Student: The target is the LPS export ABC transporter periplasmic protein LptC, from unclassified Candidatus Rokubacteria.

Target sequence: MGVLVIRGYLAHESGDLAPSKADYRIKEVRLQEQQSARLQWRLVADQAEVFSREGKTVLRKVTITIEEPDRTWTVTGDEGDLHDATKDVEIRKNVVLTGSDGLRLETNTLRWQAKERRVWTNDPVTIFRDGAVIQGQGLEAWMADERTQVKGRLRATFAERPPGRSR

Starting binder: QFRIRIDPDDDDDDDSYTITLEGFSLSRVMAVFASEADAAADLIPRMARTGSGTATDSATGRTLTGELERLRQ

In silico complex, binder last:
Amino acid sequence: MGVLVIRGYLAHESGDLAPSKADYRIKEVRLQEQQSARLQWRLVADQAEVFSREGKTVLRKVTITIEEPDRTWTVTGDEGDLHDATKDVEIRKNVVLTGSDGLRLETNTLRWQAKERRVWTNDPVTIFRDGAVIQGQGLEAWMADERTQVKGRLRATFAERPPGRSR
Amino acid sequence: QFRIRIDPDDDDDDDSYTITLEGFSLSRVMAVFASEADAAADLIPRMARTGSGTATDSATGRTLTGELERLRQ
Repeated sequence: MGVLVIRGYLAHESGDLAPSKADYRIKEVRLQEQQSARLQWRLVADQAEVFSREGKTVLRKVTITIEEPDRTWTVTGDEGDLHDATKDVEIRKNVVLTGSDGLRLETNTLRWQAKERRVWTNDPVTIFRDGAVIQGQGLEAWMADERTQVKGRLRATFAERPPGRSR
Repeated sequence: QFRIRIDPDDDDDDDSYTITLEGFSLSRVMAVFASEADAAADLIPRMARTGSGTATDSATGRTLTGELERLRQ
């Protein structure tokens, strides 16, 4: 007496896209620099996959922590890509940057253009600092400047100052 | 620490503004991230070649650790 159980193998399938095949997959990834007494950098990810044919490395649940003498920065995102040839990087989904000095920045995507040394996004951006909330559409920053620009139709909630440099 | 500057947008004068956070360099933070991601991408194949869960670049002092998974035979 047998019970024939055909589980849904059938199930899956898919005529959708075939999955890319990673050449390497590393779980519980940690990258650390231990030679510096002044600055300790740390990248952590649940997974990294290298796709040699596509020329990219994909990180999942990535966190970078940057320790400076007087403050710490943390950036997190659900996905991150590095393109091998250009060294361009994209972080996507639930992108959050926090500083130990109280700055918090949230967006959906941040992109790094290595040749231009530029960061940008066209997605909504929300910045929190000292009780102020700044919301805009898009953001741009250049390595040559020590500033970050949030653009578009802005909403800001802080002391009732009008737009302009008056406080 | 840093300062907030609010300027009208040159291209759109219909309540469009640019806010500049001076003294905060997002690009420096992202450059560090890109550098760390690149180092990881370089070291992963080294881990695969040795079969070890650790690879070190002695020139930079960076060490990658992780659990290598075989994906295809």

All structures and effects here are predicted by a model, not measured, and may not reflect real binding.

The first step changes the binder's I to L at position 19 and R to P at position 70. Is my colleague right to expect poorer binding?

Tutor: No, predicted binding is comparable, so the starting design remains our reference, the best so far. In the second strand, L19 keeps isoleucine's packing on target I134 and L154 and its backbone hydrogen bond to V150. Neither residue at 70 makes steady contact.

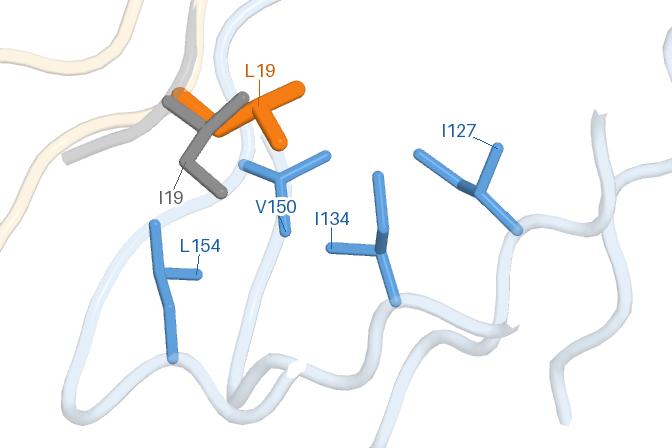
I to L at position 19 near I134, V150 and L154, with the old side chain gray, the new orange and target residues blue. These views use one predicted model apiece and draw its polar contacts as dashes; the text follows the consensus of the predictions, so the two can differ.

Student: What is predicted for F to S at position 33 with A to P at position 41?

Tutor: Decline. F33, in the helix, lies against target V62, I64, V89 and I91; little serine reaches only I64. Proline trades target T57 for D84 and may also strain the helix.

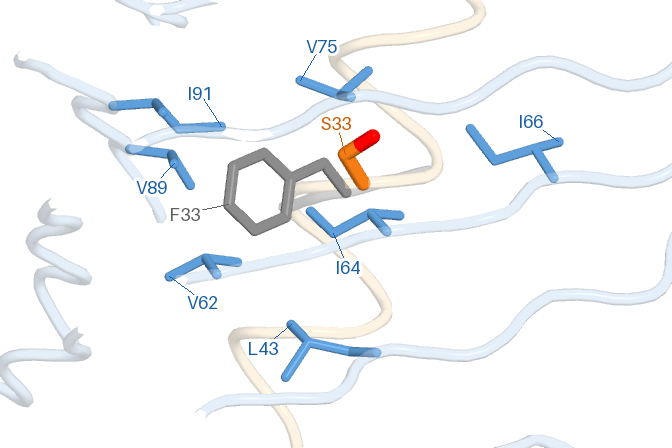
F to S at position 33, near V62, I64, V89 and I91.

Student: How do I to S at position 6 and E to L at position 69 fare?

Tutor: About equally, by prediction. Strand residue 6 loses target F158. L69 gives up salt bridges to target R25 and K27 but keeps its packing and backbone bond, suggesting the charge is dispensable.

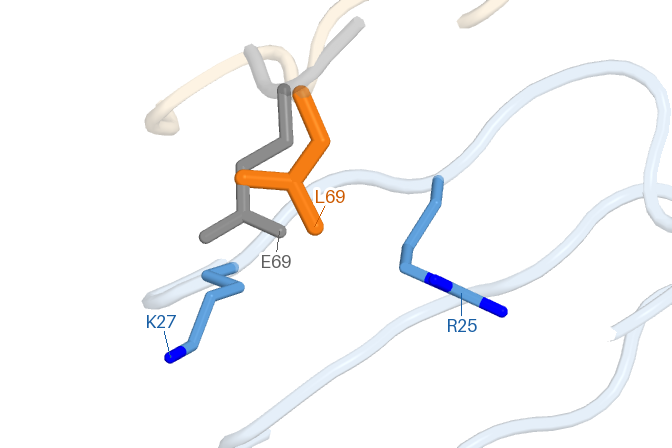
E to L at position 69, beside R25 and K27.

Student: With A to L at position 34 and L to Y at position 71, would the binder lose grip?

Tutor: Yes, its predicted grip loosens greatly. Helix residue A34 sat against target V89 and W112, and loop residue L71 along A22 to R25. Larger side chains may not fit, but the model cannot place this variant reliably, so the cause is uncertain.

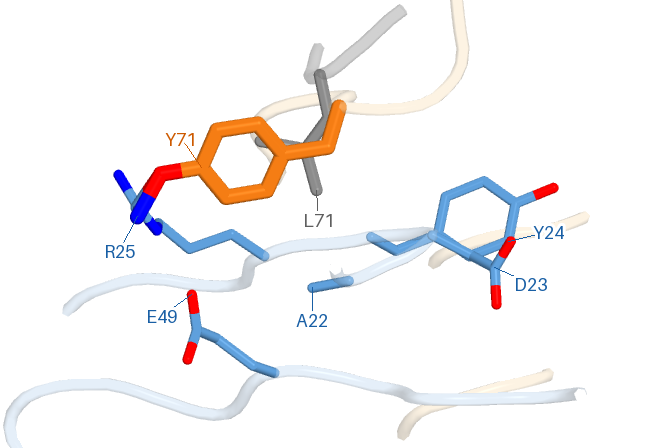
L to Y at position 71, with A22, D23, Y24 and R25.

Student: My colleague expects weaker binding from P to Q at position 45 with T to N at position 60. Is that so?

Tutor: No, computed binding is similar. Helix residue 45 leaves target Y24 and only grazes V50 and D84, while loop residue 60 loses a faint touch on E33. Both seem peripheral.

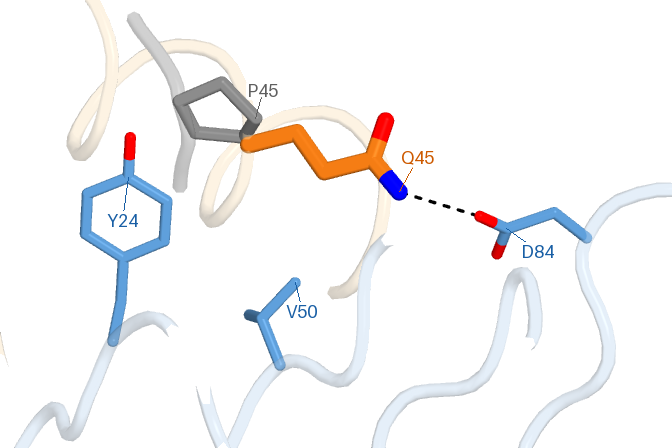
P to Q at position 45, near Y24, V50 and D84.

Student: What is the short verdict on F to D at position 24 with E to D at position 67?

Tutor: A large predicted improvement, making this the reference. Loop residue 24 exchanges packing on target W73, L97, L103 and T148 for a salt bridge with R129, and binder S25 gains a hydrogen bond to target D101. Strand residue D67 keeps its backbone bond to target K27 and adds packing there, though near the like-charged E28. Neither change can be credited alone.

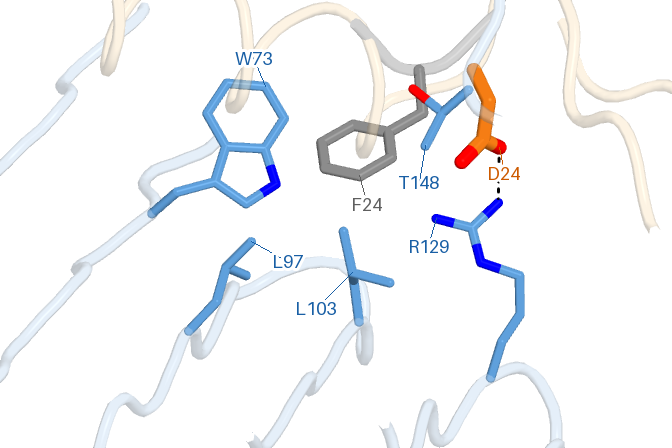
F to D at position 24, with W73, L97, L103 and R129.

Student: How do E to I at position 36 and L to A at position 64 compare?

Tutor: They are predicted to fare better, and both are carried forward. Helix residue 36 touches target W41, L43 and I64 either way, but isoleucine plausibly suits that greasy patch better than a charge does. Strand residue 64, once packed on target L31, now only brushes it.

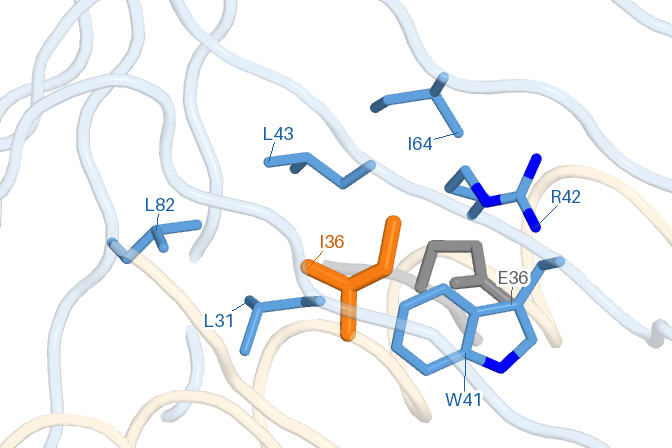
E to I at position 36, against W41, L43 and I64.

Student: Would I to L at position 19 with A to L at position 64 loosen the grip?

Tutor: No, the modelled grip holds, and the reference stays. L19 keeps its strand contacts, and L64 regains target L31. Since restoring leucine matters little, I36 probably drove the previous gain.

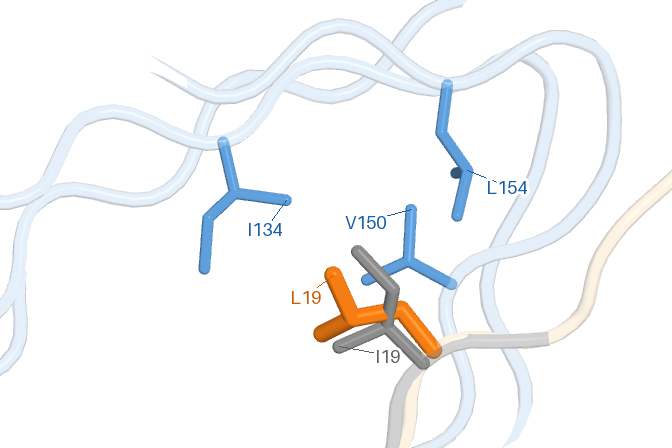
I to L at position 19, beside I134, V150 and L154.

Student: Is my colleague right that A to V at position 39 with G to D at position 66 weakens binding?

Tutor: Yes, greatly, in the prediction. Helix residue 39 stays on target W41. Loop residue G66 skimmed target I26 through V29, whereas aspartate presses on I26. A charge against that hydrophobic residue, or the loss of glycine's flexibility, may be costly, though valine could contribute.

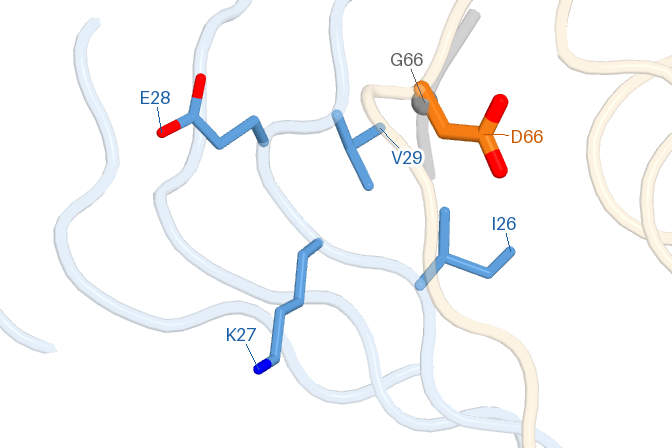
G to D at position 66, near I26, K27, E28 and V29.

Student: Give me a verdict on the prediction on F to W at position 33 with I to L at position 44.

Tutor: Decline. Tryptophan keeps target L110 and W112 but trades I64 and V75 for V89, I91 and R111, perhaps because it is too bulky to sit like phenylalanine. Further along the helix, residue 44 swaps target L31 and V50 for I26.

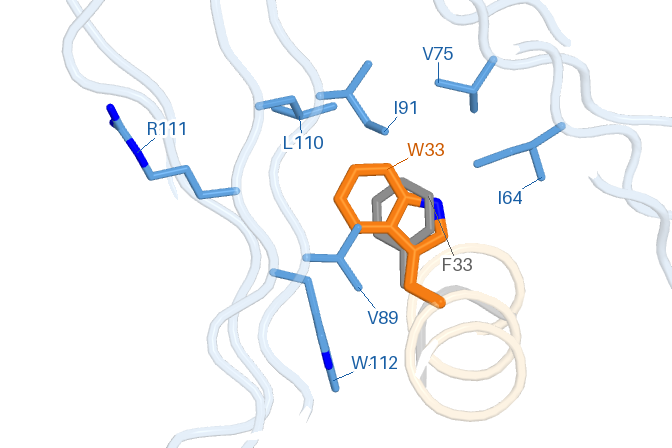
F to W at position 33, with I64, V75, L110 and W112.

Student: How does the binder fare with L to E at position 26 and A to P at position 48?

Tutor: Worse, the model predicts. Loop residue 26 trades hydrophobic contact with target W73 for a hydrogen bond to T148. Proline, at a helix position, loses alanine's packing and backbone bond with target Y24. Either loss could matter.

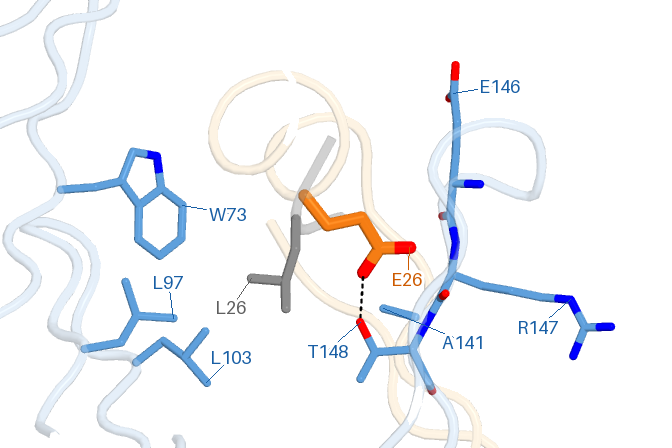
L to E at position 26, near W73 and T148.

Student: Would R to L at position 28 with V to K at position 29 cost any grip?

Tutor: Yes, the predicted grip loosens. Early in the helix, R28 hydrogen-bonds to target Q40 and the E67 backbone, which leucine's side chain cannot do. K29 keeps valine's packing on target I66 and W73 but approaches R71, which may repel it.

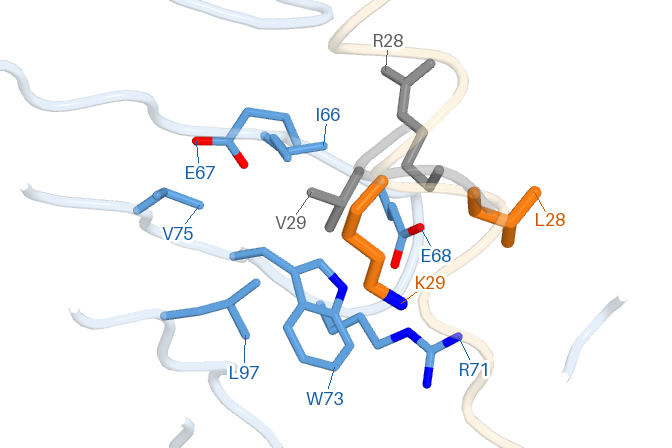
R to L at position 28 and V to K at position 29, near I66, E68, R71 and W73.

Student: My colleague suspects I to L at position 19 with M to A at position 30 binds more poorly. True?

Tutor: No, predicted binding is comparable. L19 again keeps its contacts. Helix residue 30 retains target W112 and M143 but loses R118, V119, A141 and W142; the contacts don't explain why that is tolerated.

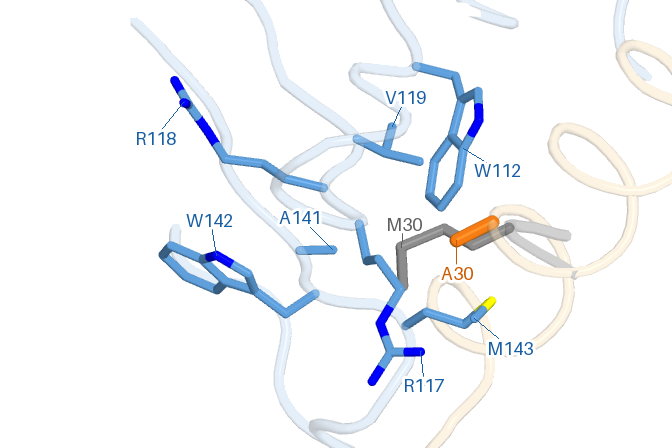
M to A at position 30, with W112, V119 and M143.

Student: In brief, what effect is expected from D to M at position 24 with S to R at position 35?

Tutor: Essentially none. M24 loses the bridge to target R129, but escapes the like-charged D101 and packs on L103 and T148. In the helix, R35 stays on target W41 and adds a salt bridge to E33. These effects may offset each other.

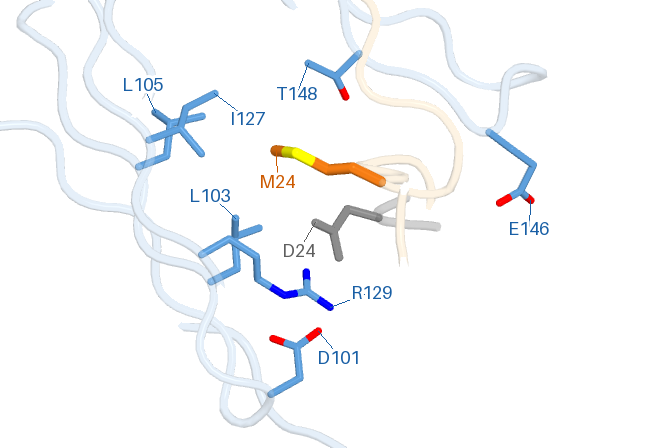
D to M at position 24, near D101, L103, R129 and T148.

Student: How do D to E at position 24 and A to G at position 37 fare?

Tutor: About equally, as modelled. E24 pairs with target R71 instead of R129, again suggesting that the R129 bridge is optional. Glycine in the helix retains only a light touch on target K87.

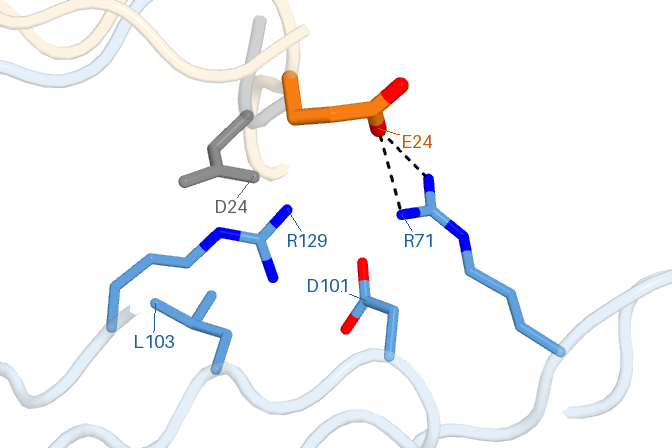
D to E at position 24, with R71 and R129.

Student: Would the grip slip with Y to R at position 17 and A to S at position 40?

Tutor: No, it is predicted to hold. Strand residue 17 still rests on target L154, probably through arginine's long carbon chain. In the helix, serine is nearly as small as alanine and stays on target L82.

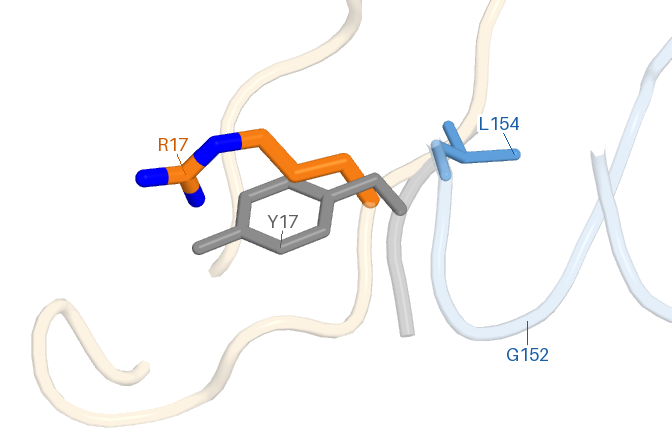
Y to R at position 17, beside G152 and L154.

Student: Does A to V at position 41 with R to T at position 62 weaken binding, as my colleague thinks?

Tutor: Yes, according to the prediction. Strand residue 62 still touches target E33 but loses their salt bridge. V41 keeps target D84 and loses K87; like proline earlier, it may suit the helix less than alanine.

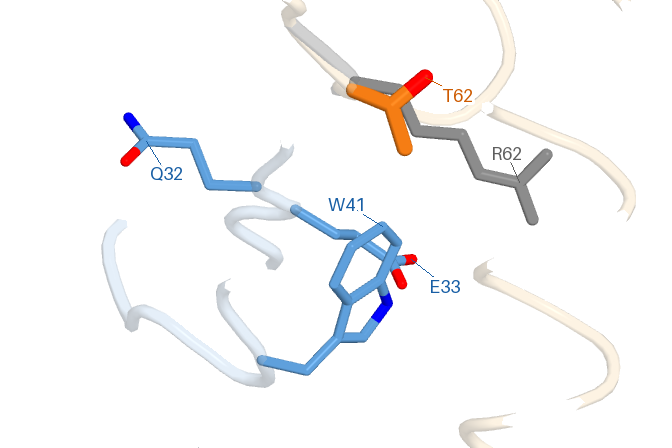
R to T at position 62, near Q32, E33 and W41.

Student: What consequence is predicted for V to I at position 29 with D to R at position 38?

Tutor: Negligible. Isoleucine keeps target I66 and W73 and reaches L97, a modest hydrophobic extension. Helix residue 38 goes from grazing target K87 to lying against it, without forming a salt bridge.

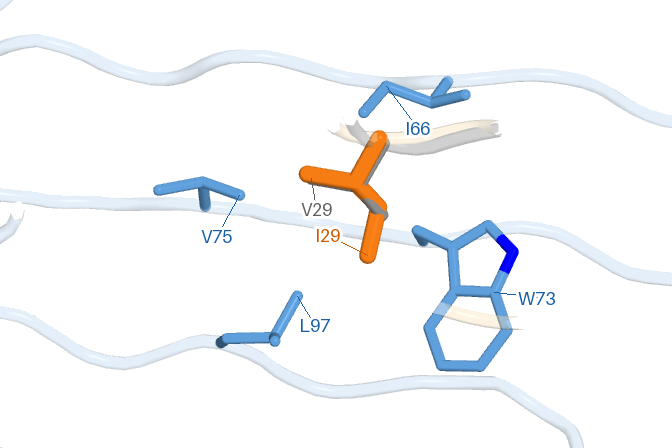
V to I at position 29, with I66, W73 and L97.

Student: How do V to Y at position 29 and F to W at position 33 compare with the reference?

Tutor: They are predicted to fare worse. Y29 gains target L97 but loses W73, while W33 loses V75 and spreads onto V89, I91 and V119. Two larger rings a helical turn apart may crowd this surface.

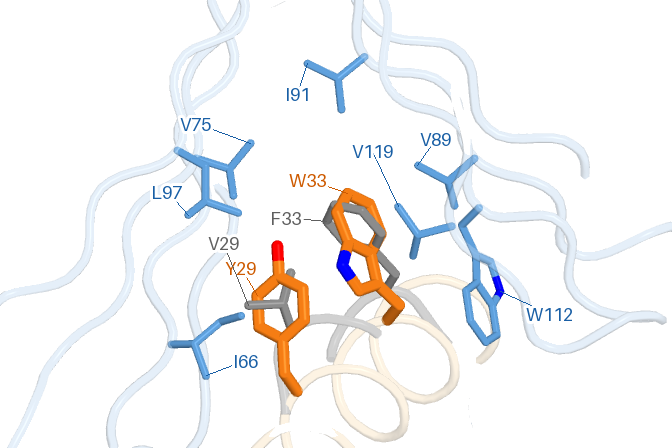
V to Y at position 29 and F to W at position 33, near I66, V75, L97 and W112.

Student: Which design comes out best, and what does this target want?

Tutor: The best, predicted to bind far better than the start and with a confidently modelled interface, carries F to D at position 24, E to I at position 36, L to A at position 64 and E to D at position 67.

Final binder: QFRIRIDPDDDDDDDSYTITLEGDSLSRVMAVFASIADAAADLIPRMARTGSGTATDSATGRTATGDLERLRQ

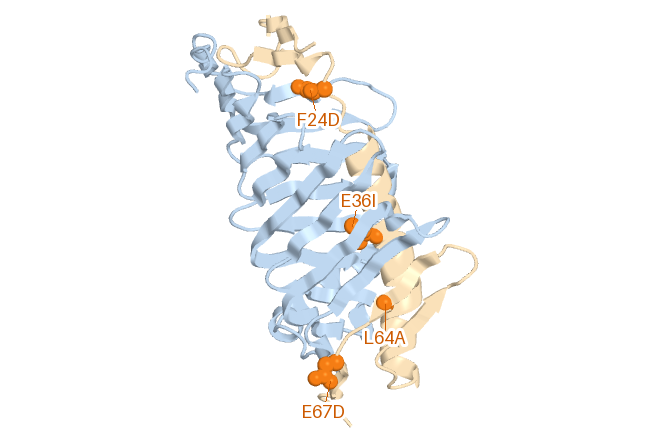
The final complex, with the target pale blue, the binder pale orange and side chains that differ from the start as orange spheres.

The predictions favor a hydrophobic helix face flanked by backbone pairing, with binder 19 and 21 bonding to target V150 and T148, and the binder's stretch from 61 to 71 running along target Q34 to D23. On the helix, they favor valine or isoleucine at 29 against target I66 and W73, phenylalanine at 33 against I64, V75, L110 and W112, and isoleucine at 36 against W41 and L43. Binder R28 and R62 appear worth keeping for their polar contacts, as do L26, I44, G66 and the alanines at 34, 41 and 48. Position 24 accepts aspartate, glutamate or methionine.

Since changes came in pairs, individual blame is tentative, but the predictions disfavor serine or tryptophan at 33, lysine or tyrosine at 29, acidic residues at 26 or 66, added bulk at 34 or 71, and proline at 41 or 48.